The antibody covered a mostly helical face of a MerR-like DNA binding protein from Pedobacter, where exposed aliphatic and aromatic side chains lie among charged ones. Every structure and binding outcome here was computed, and none was measured.

Target sequence: MENELITIRDYCVNYAIDPSFIQALEESGLIVLTIIDGNKFLHFEQLMEMDRYVHFHYDLEINIEGIDAIMNLLQKVKHMQHEIEHLKTHIHIHEGH

Starting Fv: VH: EVQLVESGAEVKKPGSSVKVSCKASGYIFFFYDIHWVRQAPGQGLEWMGGIATLFGRAYYAQKFQGRVTITADESTSTAYMELSSLRSEDTAVYYCARTDFIDMDYFDVWGQGTTVTVSS VL: QSALTQPASVSGSLGQSVTISCTGTSSGGRLEYYFSWYQQHPGKAPNLMIYETTRASGVSNRFSGSKSGNTASLTISGLQAEDEADYYCSSVGLRGRFVFGGGTKLTVL

Co-folded model of the target and the binder:
């Protein structure tokens, strides 16, 4: 079985995370939790994503709205970076002729 | 060419401070966090802390909280680690290394290391 | 709270394969969830070899990574003399905190 689940309750207790922060992430659409018999779970695959938001909030002092804005802006900036790298490759090939 | 280049070796007395620099080149500085990892002679790697260069906010391993200060200067693409109240146990090679700000999973580029020797 | 456990040393003959293990010791969940492997030759900085199961750029396909549960494994096939080095695993902890294993010295016989 590849899909391992971690309860949100255990995650929050073990790491001193306010459950209301997790609820706010979910309500904002930043993460989608698995619900089984009324209990909320993270897939093991989601741990990096969740740890990122927790780090942003608790270590970098960024609120939910800031996290959402950062994620959207970084996606756009990374897209532009890929476009620049593509253009540089095109120029390099052209100069090599 | 992505590079992290650290400042030169230091010899320090107990009770003093050391500040090591890590100059980044070949990439967009604020896309990456800079971390500090030390290695005492004959010992393993020990993570000390890091800085989100985008915001200038540092975070630390509990062991080093209160003794280490990590800063960054975006205008020069340089990170700094300052360790205060030095003891002989702080004799080590100090590496800087980077992680992607979003994908904080692994250290893809390392500095060459700075040897700090603390002796009386 | 989590430590990564590696064997202190492993050895293998030229042309053979060796596997180095890295096991998390956490309880209450699988919080050592992203593993990476570093090679360090004497007097040199560590060098990224594997992150999760992906080889870093320029790393020989003789190196492979795998994981099962909270144990990651680095396998080196076709051992060569230059593979003799120290190998460290690392895992991402909560809030961007990193942990390293104690390191494994690989001896090529």
């Amino acid at each position: 079985m590849e899909n391992e689940l971690i309860t949100i309750r255990d995650y929050c207790v073990n790491y001193a995370i306010d459950p209301s922060f997790i609820q706010a992430l979910e309500e904002s659409g930043l993460i989608v939790l698995t619900i089984i018999d009324g209990n909320k779970f993270l897939h093991f695959e989601q741990l990096m994503e969740m740890d990122r938001y927790v780090h942003f909030h608790y270590d970098l002092e960024i609120n939910i709205e800031g996290i959402d804005a950062i994620m959207n802006l970084l996606q756009k900036v990374k897209h532009m970076q890929h476009e620049i790298e593509h253009l540089k490759t095109h120029i390099h090939i052209h100069e090599g002729h | 060419e992505v590079q992290l280049v650290e400042s030169g070796a230091e010899v320090k007395k107990p009770g003093s401070s050391v500040k090591v620099s890590c100059k980044a080149s070949g990439y967009i500085f604020f896309f990456y966090d800079i971390h500090w990892v030390r290695q005492a002679p004959g010992q393993g790697l020990e993570w000390m802390g890091g800085i989100a260069t985008l915001f200038g906010r540092a975070y630390y391993a509990q062991k080093f909280q209160g003794r280490v200060t990590i800063t960054a200067d975006e205008s020069t693409s340089t990170a700094y680690m300052e360790l205060s109240s030095l003891r002989s146990e702080d004799t080590a090679v100090y590496y800087c290394a980077r992680t992607d700000f979003i994908d904080m999973d692994y250290f893809d580029v390392w500095g060459q290391g700075t040897t700090v020797t603390v002796s009386s | 709270q989590s430590a990564l456990t590696q064997p202190a040393s492993v050895s293998g003959s030229l042309g053979q394969s060796v596997t180095i293990s890295c096991t998390g010791t956490s309880s209450g969940g699988r919080l050592e969830y992203y593993f990476s492997w570093y090679q360090q030759h004497p007097g040199k900085a560590p060098n990224l070899m594997i992150y999760e199961t992906t080889r870093a750029s320029g790393v020989s396909n003789r190196f492979s990574g795998s994981k099962s549960g909270n144990t990651a494994s680095l396998t080196i096939s076709g051992l060569q003399a230059e593979d003799e080095a120290d190998y460290y695993c690392s895992s991402v902890g909560l809030r961007g905190r990193f942990v390293f294993g104690g390191g494994t010295k690989l001896t090529v016989l």

Numbering is sequential along each chain. HC and LC mark the antibody's heavy and light chains, and residues with neither label belong to the target.

The first mutant was HC Y59W/LC L94F. The tyrosine had rested on His55 and Leu60, the leucine on Tyr15. Computed binding went up, and this became the incumbent. The tryptophan added Asp59 and the phenylalanine added Ile17 and Val54, so the larger side chains probably covered the surface better.

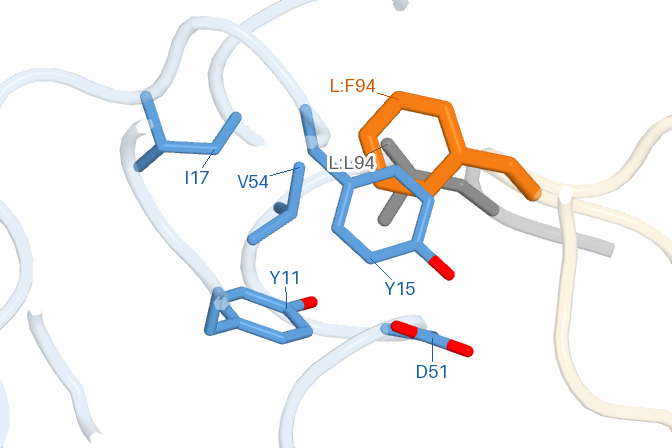
LC L94F, old side chain gray and new orange, with target Tyr15, Ile17 and Val54 in blue. Only one of the repeated predictions is pictured each time, with dashes for its possible hydrogen bonds; a bond that most other predictions lack is treated as absent in the text.

LC G96H/R97Y replaced a glycine that grazed His55 and an arginine salt-bridged to Asp59. Computed binding went down. The histidine leaned on His55, but the tyrosine found no lasting partner, and LC Arg95 lost its backbone hydrogen bond to His55. The missing charge pair was a likely cost.

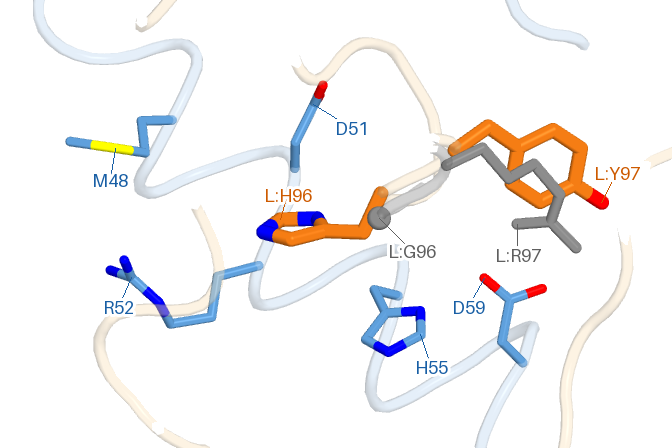
LC G96H/R97Y near His55 and Asp59.

In LC R30V/Y33R, the original arginine had touched Tyr15 and paired with Asp51, while the tyrosine had met Leu47 and Met48 and hydrogen-bonded to Asp51. Computed binding held about level, and the incumbent stayed. The valine made no steady contact and the new arginine reached Phe44. Fresh backbone hydrogen bonds from LC Arg95 and LC Gly96 to Asp51 may have offset the losses.

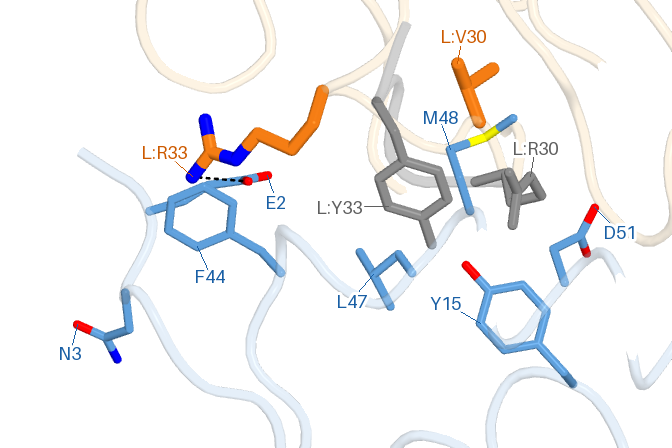
LC R30V/Y33R with Tyr15, Phe44, Leu47 and Asp51.

HC F31Y/LC F94M changed two phenylalanines, the first lying on Leu74, Val77 and Gln81, the second on Tyr15, Ile17 and Val54. Computed binding fell. The tyrosine hydrogen-bonded to Gln81 but left Leu74, and the methionine kept only Tyr15. Thinner nonpolar packing at either site could have been responsible.

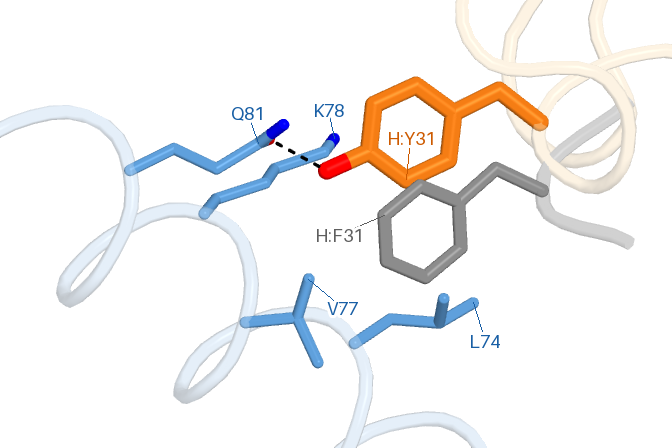
HC F31Y beside Leu74, Val77 and Gln81.

Next came HC F55R/LC L31D, at a phenylalanine seated on Ile62 and Ile70 and a leucine just brushing Ile6 and Tyr15. Computed binding went down sharply. The complex could not be modelled with confidence, leaving no new contacts to interpret, though charges beside two largely nonpolar patches would plausibly be costly.

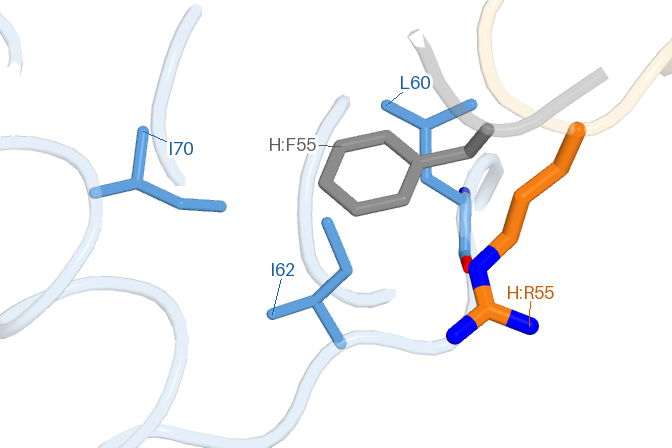
HC F55R with Leu60, Ile62 and Ile70.

HC F31L/D103E altered the ring on Leu74, Val77 and Gln81 and an aspartate then paired with Lys78. Computed binding rose, and both swaps were carried forward. The leucine touched only Val77 and the glutamate scarcely reached Arg52, so the contacts did not explain the gain.

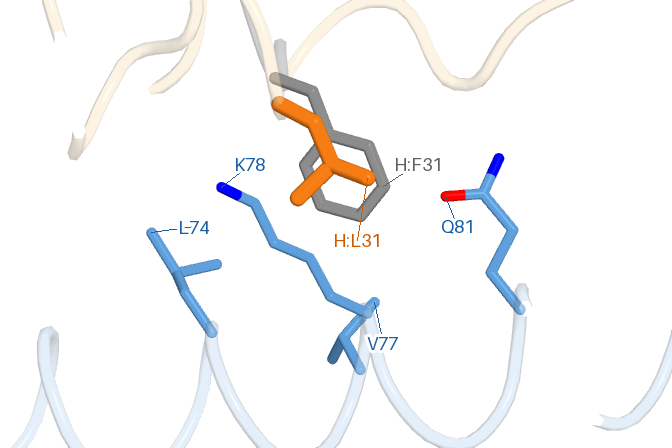
HC F31L alongside Leu74, Val77 and Gln81.

HC F30I/L31Q exchanged a phenylalanine on Leu74 and that leucine on Val77. This sent computed binding down. The isoleucine had no stable contact, and the glutamine hydrogen-bonded to Gln81. A polar bond was apparently a poor trade for covering this hydrophobic stretch of helix.

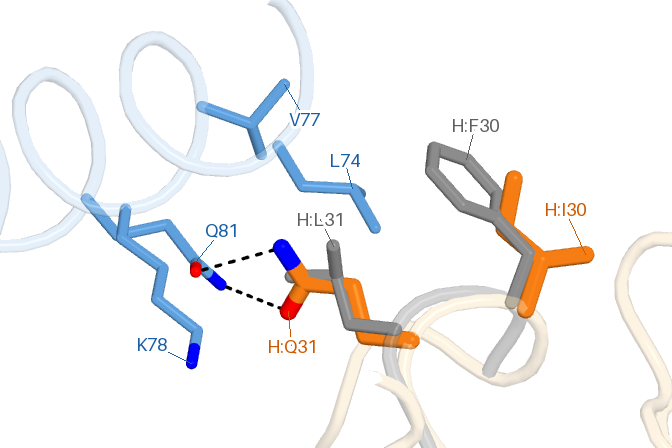
HC F30I/L31Q facing Leu74, Val77 and Gln81.

Before HC A52V/D105P, the alanine sat against Leu60 and the aspartate formed a salt bridge with Arg52. Computed binding dropped steeply. The valine still met Leu60 and the proline touched Met48, but the bridge was gone, HC Phe101 left Leu60 and HC Ile102 left Met71. Proline may have distorted the third HC loop, or valine crowded its neighbours.

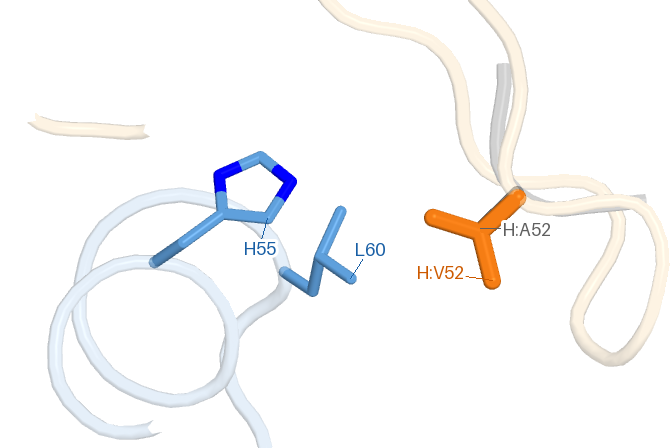
HC A52V near His55 and Leu60.

HC D105E/LC G96Y involved the same aspartate on Arg52 and the glycine skimming His55. Computed binding was essentially unchanged, and neither swap was kept. The glutamate preserved the bridge, while the tyrosine lay against Met48, Asp51, Arg52 and His55 and hydrogen-bonded to Arg52. Why the added contact brought no net benefit was unclear.

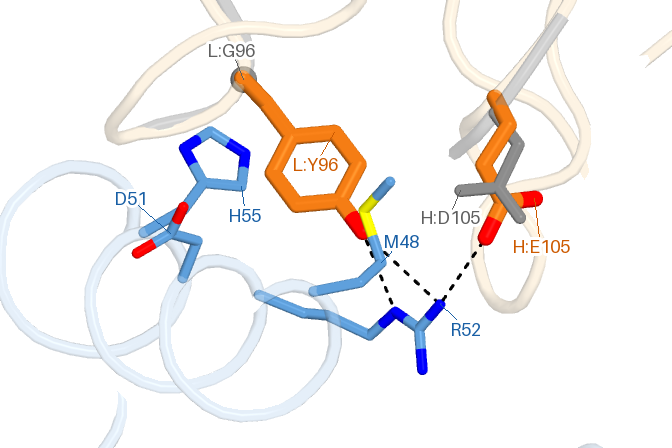
HC D105E/LC G96Y with Met48, Asp51, Arg52 and His55.

HC F101R/LC Y33I replaced a phenylalanine nestled among Phe56, Leu60, Ile70 and Leu74, and a tyrosine with no steady contact in the incumbent. Computed binding went far down. The isoleucine picked up Phe44, but the arginine retained only Phe56 and Leu74. Stripping water from a charge in that hydrophobic cluster was the likelier penalty.

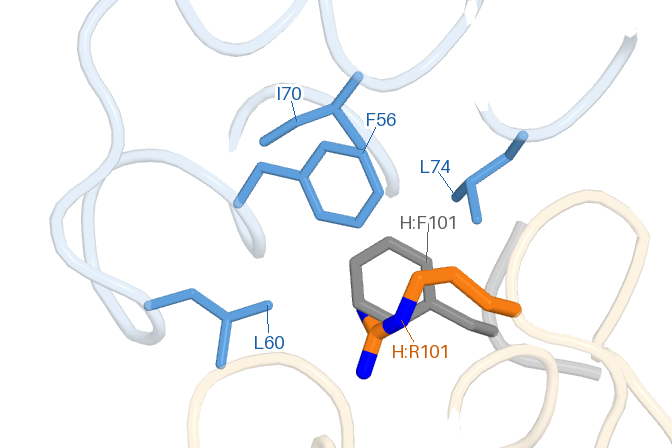
HC F101R among Phe56, Leu60, Ile70 and Leu74.

In HC L31Y/LC R95K, the leucine had touched Val77, and the arginine had run along Val54 and His55 to pair with Asp59. Computed binding fell heavily. The tyrosine spread over Leu74, Val77, Lys78 and Gln81, adding hydrogen bonds. The lysine kept the backbone bond to His55 but shifted toward Tyr58 and lost the salt bridge, suggesting that positive charge alone was insufficient, although the tyrosine may have shared the blame.

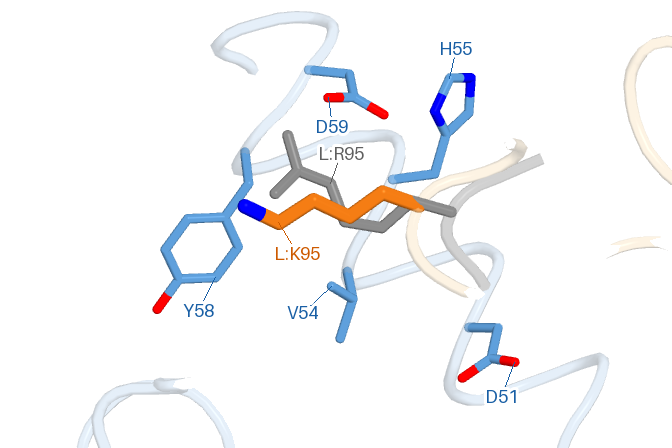
LC R95K beside Val54, His55, Tyr58 and Asp59.

HC W59Y/LC F94L restored two starting residues, removing the tryptophan from His55, Asp59 and Leu60 and the phenylalanine from Tyr15, Ile17 and Val54. Computed binding went down. The tyrosine did not reach Asp59, nor the leucine Ile17 or Val54. This mirrored the first mutant and supported the larger pair, without separating their contributions.

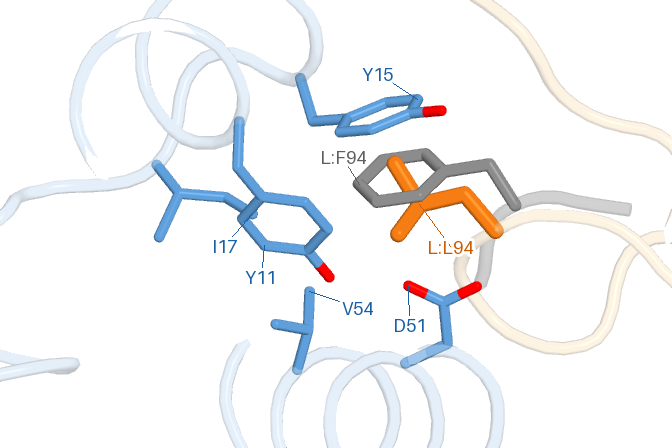
LC F94L with Tyr15, Ile17 and Val54.

HC F55K/F101Y changed both the ring on Ile62 and Ile70 and the ring amid Phe56, Leu60, Ile70 and Leu74. The fall in computed binding was large. Each new side chain lost Ile70, and HC Ile102 slipped off Met71. The patch seemed to tolerate added polarity badly, whether the amine, the hydroxyl or both.

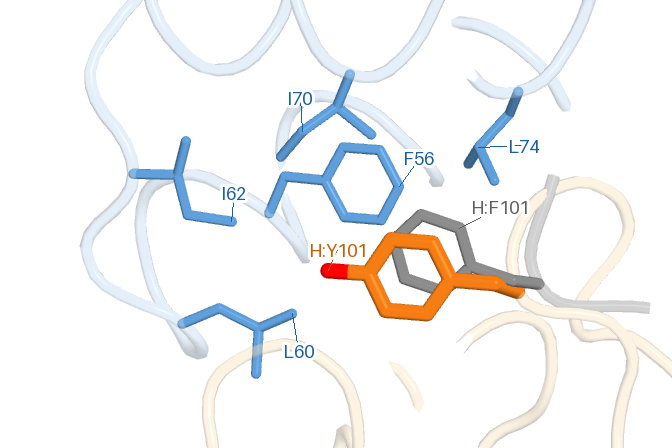
HC F101Y amid Phe56, Leu60, Ile70 and Leu74.

With HC F55Q/LC R97F, the outgoing residues were that phenylalanine on Ile62 and Ile70 and an arginine bridged to Asp59. Computed binding declined. The glutamine kept Ile62 and hydrogen-bonded to the Leu60 backbone but lost Ile70, while the new phenylalanine found no steady partner. Both losses echoed earlier mutants, and either could have mattered.

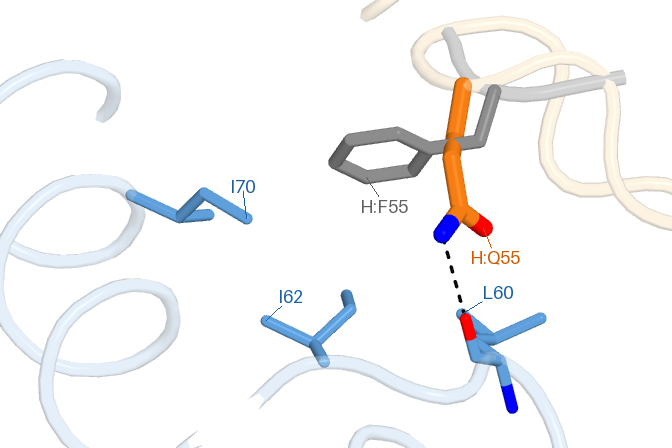
HC F55Q near Leu60, Ile62 and Ile70.

HC R57K/LC L31Y replaced an arginine that lay on Leu60 and paired with Glu61, and a leucine now touching Leu47. Computed binding went up, making this the incumbent. The lysine kept Leu60 and the bridge. The tyrosine contacted Ile6, Asn14, Tyr15, Phe44 and Leu47, with a hydrogen bond to Asn14, and HC Glu103 gained a salt bridge to Arg52. A ring with a polar tip probably suited this mixed patch, though the swaps were not tested apart.

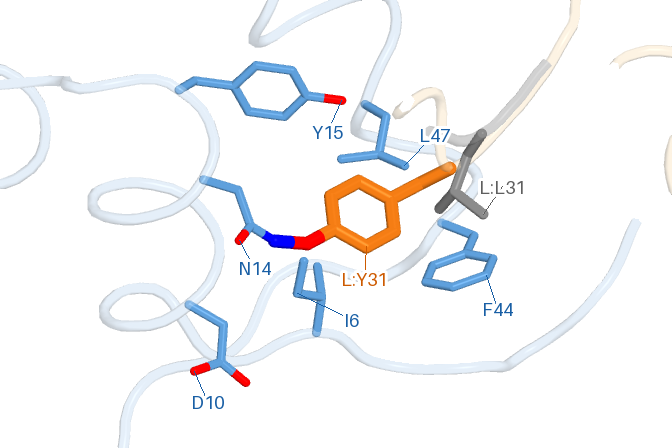
LC L31Y among Ile6, Asn14, Tyr15, Phe44 and Leu47.

HC E103R/LC R95K exchanged the glutamate paired with Arg52 and the arginine on Val54, His55 and Asp59. Computed binding went down a long way. The new arginine sat near the similarly charged Lys78, and the lysine again failed to bridge to Asp59. LC Arg30 also lost its bridge to Asp51. Repulsion and broken charge pairs probably acted together.

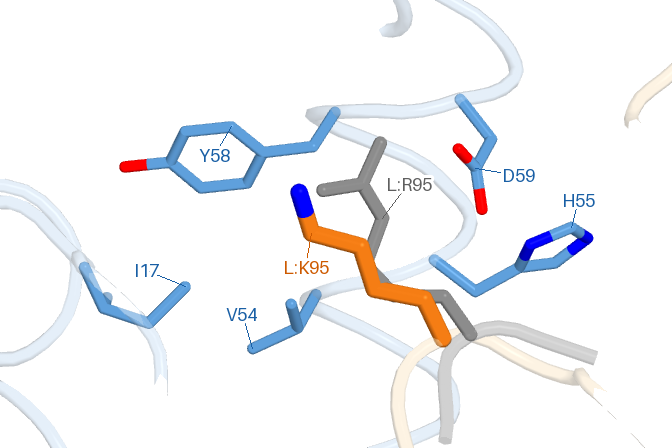
LC R95K along Val54, His55, Tyr58 and Asp59.

The best design overall carried HC F31L/R57K/Y59W/D103E and LC L31Y/L94F. Its computed binding was far above that of the start, and its interface was predicted with confidence.

Final Fv: VH: EVQLVESGAEVKKPGSSVKVSCKASGYIFFLYDIHWVRQAPGQGLEWMGGIATLFGKAWYAQKFQGRVTITADESTSTAYMELSSLRSEDTAVYYCARTDFIEMDYFDVWGQGTTVTVSS VL: QSALTQPASVSGSLGQSVTISCTGTSSGGRYEYYFSWYQQHPGKAPNLMIYETTRASGVSNRFSGSKSGNTASLTISGLQAEDEADYYCSSVGFRGRFVFGGGTKLTVL

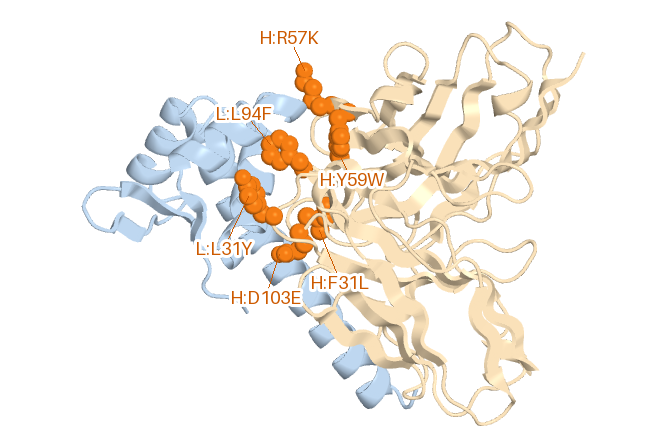
The final complex, target pale blue and antibody pale orange, with side chains that differ from the start as orange spheres.

Since every mutant paired two swaps, preferences at single positions remain inferences. The predictions favored nonpolar rings, HC Phe55 and HC Phe101, over the cluster of Phe56, Leu60, Ile62, Ile70 and Leu74, with HC Phe30 and HC Leu31 covering the helix around Val77. They also favored broad aromatics elsewhere: HC Trp59 across His55 and Leu60, and LC Tyr31 and LC Phe94 around Tyr15.

Among charged positions, they favored LC Arg95 and LC Arg97 against Asp59, a basic side chain such as HC Lys57 against Glu61, and an acid such as HC Glu103 near Arg52. They disfavored polar groups in the hydrophobic cluster, lysine for LC Arg95, aromatics for LC Arg97, positive charge beside Lys78, and HC A52V/D105P as a pair. Extra contacts alone were no guarantee of higher computed binding.